# Fitting a minibinder to a bacterial killer protein

The surface this minibinder covers is built from helices and the loops beside them, with charged side chains set among aromatic and aliphatic ones. It belongs to a bacterial plasmid maintenance system killer protein.

Target sequence: MIQSFADKRTQELYSKGESKKLPSDVASRAARKLEYVNLATQLEDLKVPPGNRLHPLSGKRQGQHAISINDQWRICFRFEDGDAYDVEICDYH

The binder has 67 residues and starts from this sequence: NMSPAMRRSRKRRIRVWLPDLEAELRRLQRIEREEGASMPGGERAKLARFRRVYQRIVAYYRAIIAQ

Computed backbone of the complex, before any changes:
Amino acid sequence: MIQSFADKRTQELYSKGESKKLPSDVASRAARKLEYVNLATQLEDLKVPPGNRLHPLSGKRQGQHAISINDQWRICFRFEDGDAYDVEICDYH
Amino acid sequence: NMSPAMRRSRKRRIRVWLPDLEAELRRLQRIEREEGASMPGGERAKLARFRRVYQRIVAYYRAIIAQ
Repeated sequence: MIQSFADKRTQELYSKGESKKLPSDVASRAARKLEYVNLATQLEDLKVPPGNRLHPLSGKRQGQHAISINDQWRICFRFEDGDAYDVEICDYH
Repeated sequence: NMSPAMRRSRKRRIRVWLPDLEAELRRLQRIEREEGASMPGGERAKLARFRRVYQRIVAYYRAIIAQ
């Protein structure tokens, strides 16, 4: 389950299902994918749907994982024992 | 932690999403049934994991809608 968010934008999107701080298509897709993050019991569950492109992160985000929203946006998080922490909607570059 | 309004909004979004998830579950079940025996064991196990995850999500969403 999601235990914490890294920013208010992500927290508001999860709570309300929409956000004016994101393109509307990104907000809609992210809200759907945040539900997958919340429901995951193992990290490997987030390989579904396949378009998630679940992958580990490196550098200053080492210890985190990401799933893709689209070519420009992703959801970053830490995952431990069925729980997700510091969940954040991030722009690629 | 959701308010009643937030729960209603979530239920509406789930109703929109559920048909696509059900279609994907049917697609995975069809592949598993028709091609599973001819797959390498690792690929078959990955397919079964995908199918089980979709089954859990679909069952959970159906329960939310039924409330």

On the target, Y14, S15, K16 and G17 mark the end of one helix. Another helix presents A31, R32, E35, Y36 and L39, and a short loop leads on to E44, D45 and V48.

All structures and binding outcomes here come from computation, with none measured in the lab. Each mutant is compared with the template, the best design so far. The first template is the starting design, which has no reliably modelled position on the target.

## 1. D20A

Predicted binding is essentially unchanged by D20A. Alanine removes a negative charge from the binder's first helix, but neither version settles convincingly on the target, so there are no contacts to interpret. D20 stays.

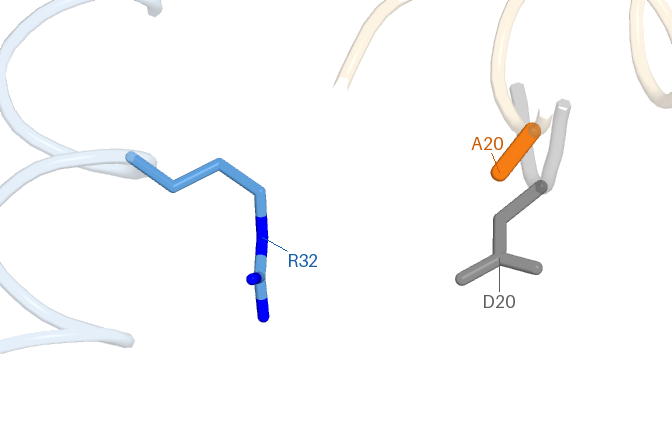
D20A near target R32, with the old side chain in gray, the new one in orange and the target's residues in blue. Here and below, any dashes link polar atoms that lie close in one sampled model; a bond that most other predictions lack is treated as absent in the text.

## 2. Y60H

With Y60H, computed binding stays about level. The histidine, in the binder's second helix, rests against target L39, but the template's placement is too uncertain to say what tyrosine does there. The change is not kept.

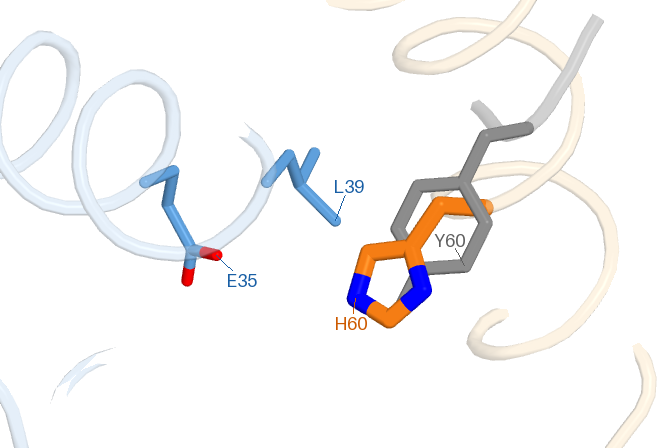
Y60H beside target E35 and L39.

## 3. V53L

V53L makes little difference in silico. Leucine offers more hydrophobic surface than valine on the second helix, yet the binder's position remains unresolved with either. The starting design is still the template.

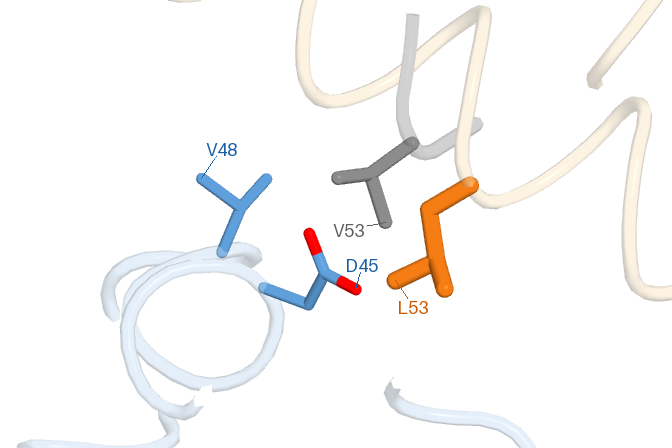
V53L with target D45 and V48.

## 4. R49H

Predicted binding is stronger with R49H. The binder now has a defined position, in which H49 on its second helix lies against target E44 and hydrogen bonds to target D45.

Arginine might seem the natural partner for these acidic residues, but charge is only part of a fit. A compact ring may suit this spot better than a long, flexible side chain. R49H enters the template.

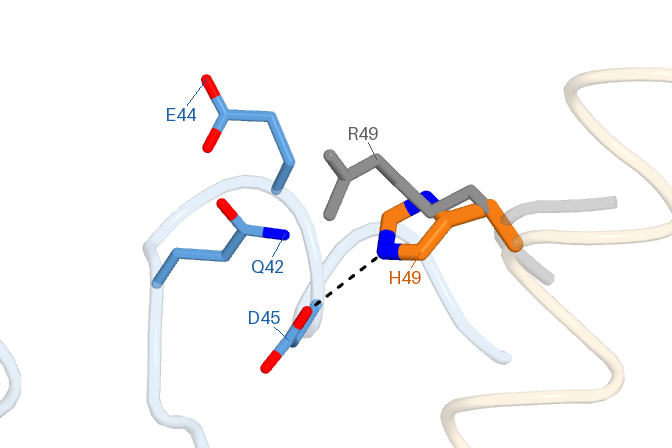
R49H among target Q42, E44 and D45.

## 5. V53N

V53N underperforms in silico. In the template, V53 sits against target D45 and V48, whereas the asparagine mutant cannot be placed with confidence. The likely cost is putting a polar amide, which needs hydrogen bond partners, where a hydrophobic group fits. Valine stays.

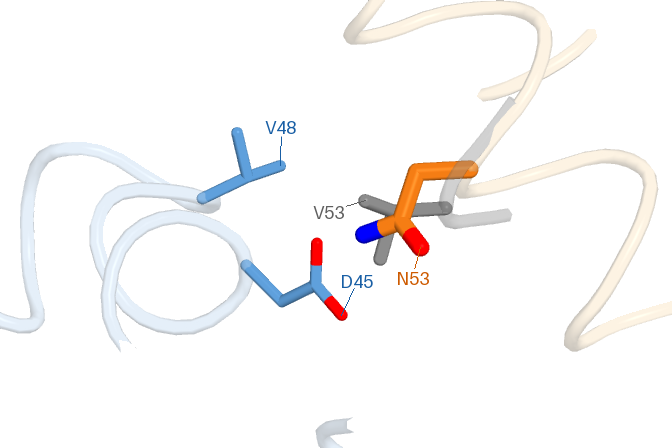
V53N next to target D45 and V48.

## 6. Y60H

On the template carrying H49, Y60H leaves predicted binding about the same. Tyrosine and histidine both lean on target L39, which suggests that either ring covers enough of the leucine. The template keeps Y60.

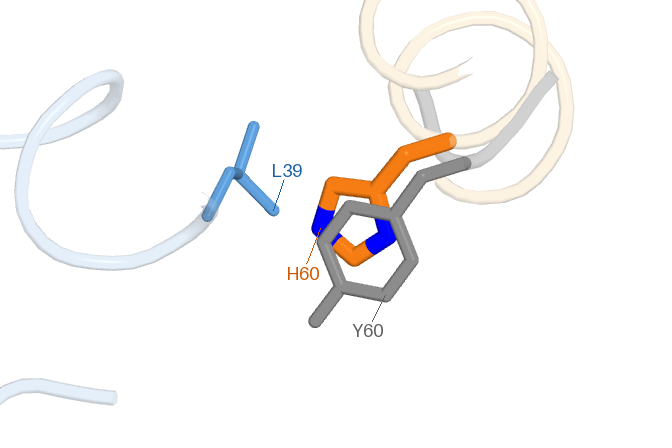
Y60H alongside target L39.

## 7. I14F

Computed binding goes up sharply with I14F. The isoleucine on the binder's first helix makes no consistent contact with the target, while phenylalanine packs against target E35. Glutamate is charged at its tip, but the carbons leading to that tip offer a surface that the larger ring can plausibly reach.

Binder R13 loses its hydrogen bond to the backbone of target K16, apparently an affordable price. I14F is carried forward.

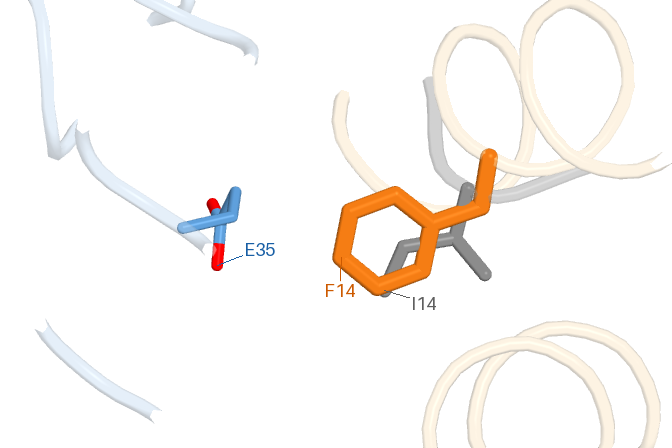
I14F and target E35.

## 8. R56F

The predicted effect of R56F is negative. From the second helix, R56 hydrogen bonds to the backbone of target L39 and forms a salt bridge with target D45. Phenylalanine still touches L39 but can supply neither polar interaction, which probably explains the decline. R56 remains.

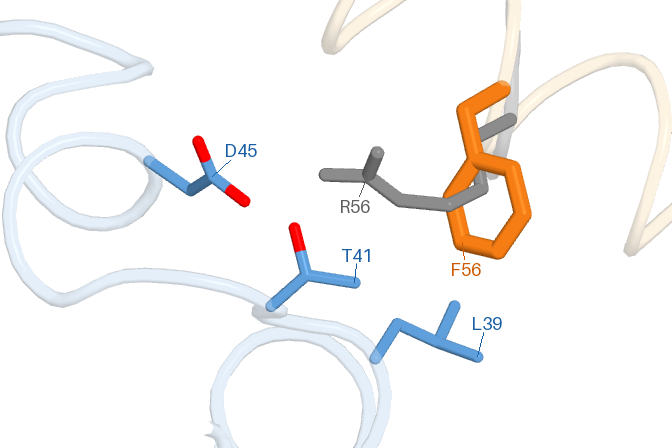
R56F with target L39, T41 and D45.

## 9. R13P

Predicted binding is much weaker with R13P. Binder R13 lies against target G17, and with proline in its place the binder has no dependable position. Proline lacks the backbone NH that a helix uses for hydrogen bonding, so it may distort the first helix as well as remove a contact. The change is dropped.

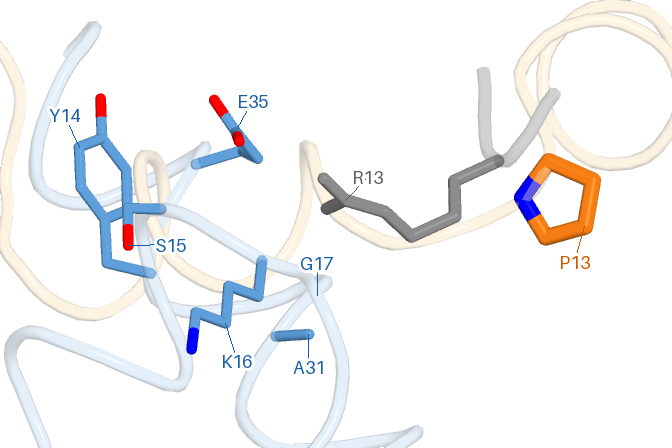
R13P laid onto the template's pose, near target Y14, S15, K16, G17, A31 and E35.

## 10. R56L

Computed binding goes down with R56L. Arginine's links to target D45 and the L39 backbone disappear, and leucine finds no lasting contact in return. Leucine is comfortable in helices, so, as with phenylalanine, the missing polar group is the likely cause. The template keeps arginine.

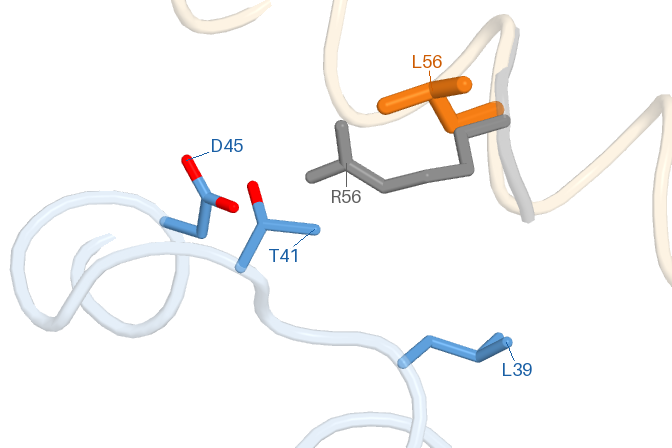
R56L near target L39, T41 and D45.

## 11. H49F

H49F roughly matches the template in silico. Phenylalanine gives up histidine's hydrogen bond to target D45 and packs against both E44 and D45. Elsewhere, binder F50 meets target P50, while binder R56 loses its hydrogen bond to the target's L39 backbone.

These gains and losses may cancel, and ring shape may matter more at binder position 49 than the hydrogen bond does. H49 stays.

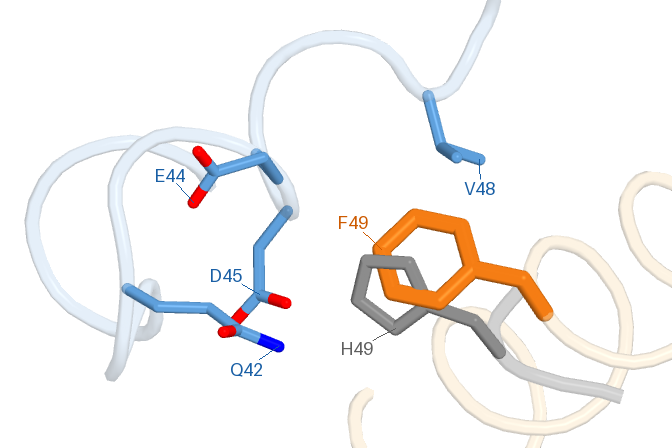
H49F among target Q42, E44, D45 and V48.

## 12. R13Y

Predicted binding is greatly reduced by R13Y. The side chain trades its contact with target G17 for one with target A31. Meanwhile, binder W17 loses its own contact with A31, and binder L21 comes away from target Y36.

The tyrosine seems to compete with W17 for space, disturbing the packing further along the first helix. R13 is retained.

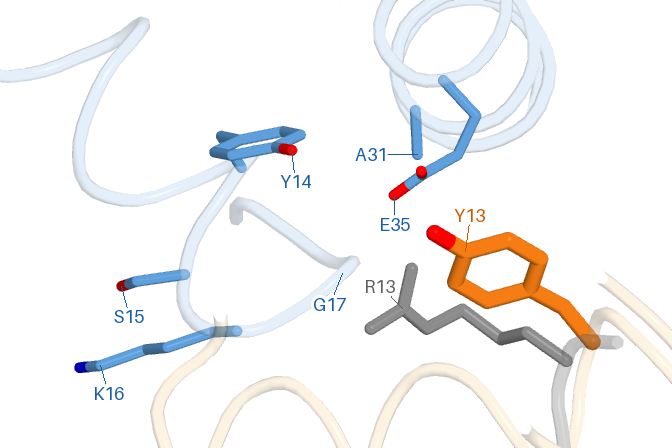
R13Y with target Y14, S15, K16, G17, A31 and E35.

## 13. D20S

The predicted effect of D20S is about neutral. Aspartate only grazes target R32 in this template, whereas serine hydrogen bonds to it. The new bond brings no evident advantage, perhaps because a favorable negative charge is lost at the same time. D20 remains.

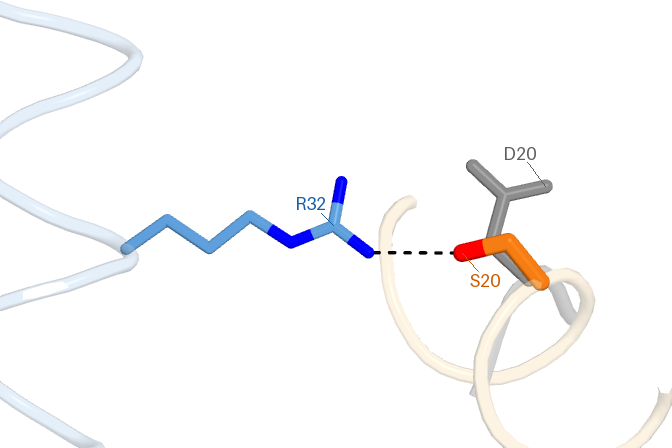
D20S beside target R32.

## 14. L21E

L21E outperforms the template in silico. Leucine on the first helix simply rests on target Y36. Glutamate preserves that packing, hydrogen bonds to the tyrosine and forms a salt bridge with target R32.

Its carbon chain appears to do leucine's job while its carboxylate engages the polar groups nearby. L21E joins the template.

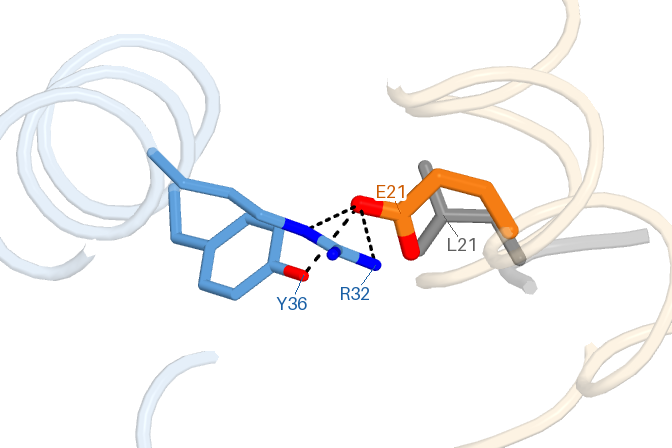
L21E with target R32 and Y36.

## 15. R10K

Predicted binding is improved by R10K. Both residues, early in the first helix, hydrogen bond to target Y14 and form a salt bridge with target E35, so their own contacts do not explain the result.

The differences lie elsewhere: binder M6 now packs against target Y14 and binder R13 pairs with E35, although binder V53 loses touch with target V48. Lysine's smaller tip may let its neighbors settle closer. R10K is kept.

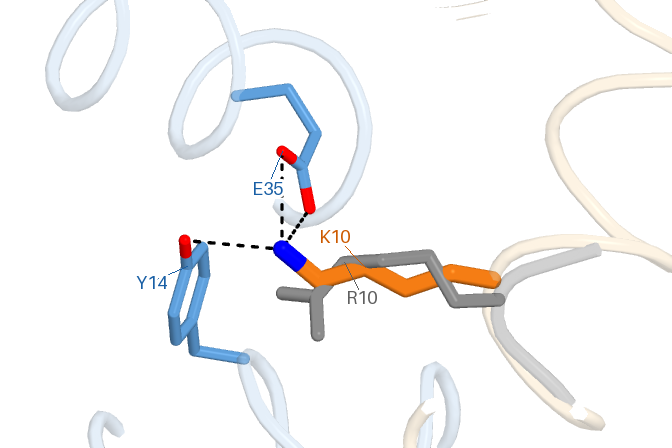
R10K near target Y14 and E35.

## 16. Y61W

Computed binding holds about steady with Y61W. Late in the second helix, tyrosine merely brushes target R32, E35 and Y36, while tryptophan sits against Y36. Binder K10 also gains packing with target Y14, binder F50 reaches target P50, and the backbone of binder W17 hydrogen bonds to target R32.

Why these additions bring no benefit is unclear from the contacts. Y61 stays.

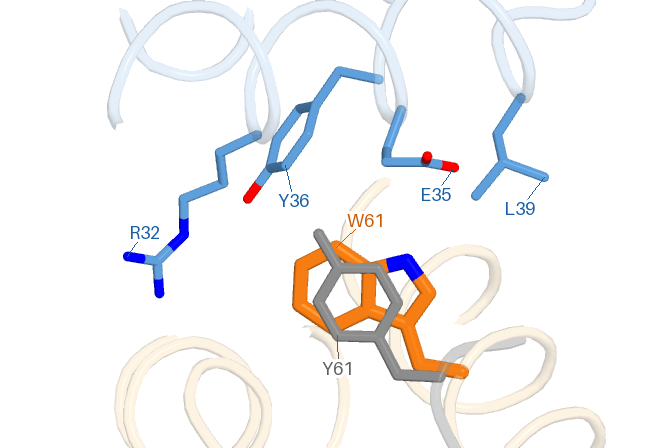
Y61W among target R32, E35, Y36 and L39.

## What this target wants from a binder

The best design in the series carries R10K, I14F, L21E and R49H. Its predicted binding is far stronger than the starting design's, and its interface is modelled with confidence.

Final sequence: NMSPAMRRSKKRRFRVWLPDEEAELRRLQRIEREEGASMPGGERAKLAHFRRVYQRIVAYYRAIIAQ

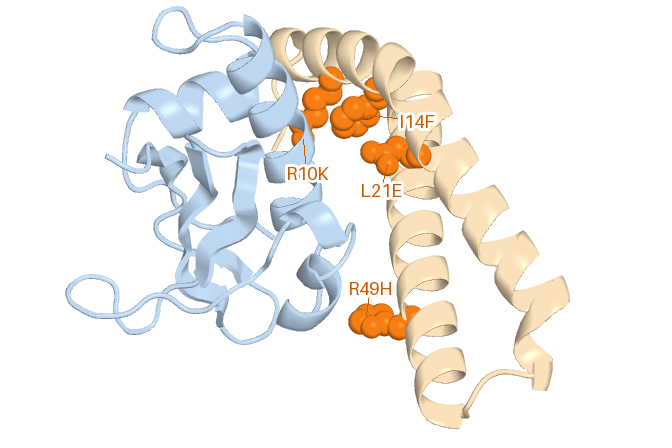
The final complex, with the target in pale blue, the binder in pale orange and the side chains that differ from the start as orange spheres.

On the binder's first helix, the predictions favor aromatic packing flanked by complementary charges. F14 covers target E35, while K10 and R13 pair with its charge, and lysine is preferred to arginine at position 10. R13 also hydrogen bonds to the backbone of target Y14 and S15. Further along, binder W17 lies over target A31 and R32, and binder D20 and E21 form salt bridges with R32. Glutamate suits position 21, where it also engages target Y36.

On the second helix, they favor a ring at 49, either histidine or phenylalanine, against target E44 and D45. They also favor a hydrophobic residue such as valine at 53, and arginine at 56 to link target D45 with the L39 backbone. Binder F50 and Y54 cover target V48, and binder I57 meets target Y36, though no mutant tests these positions. Binder positions 20, 60 and 61 tolerate the alternatives tried without a predicted gain.

The changes to avoid, according to the predictions, are proline or tyrosine at binder position 13, a polar amide at 53, and a hydrophobic replacement for the arginine at 56.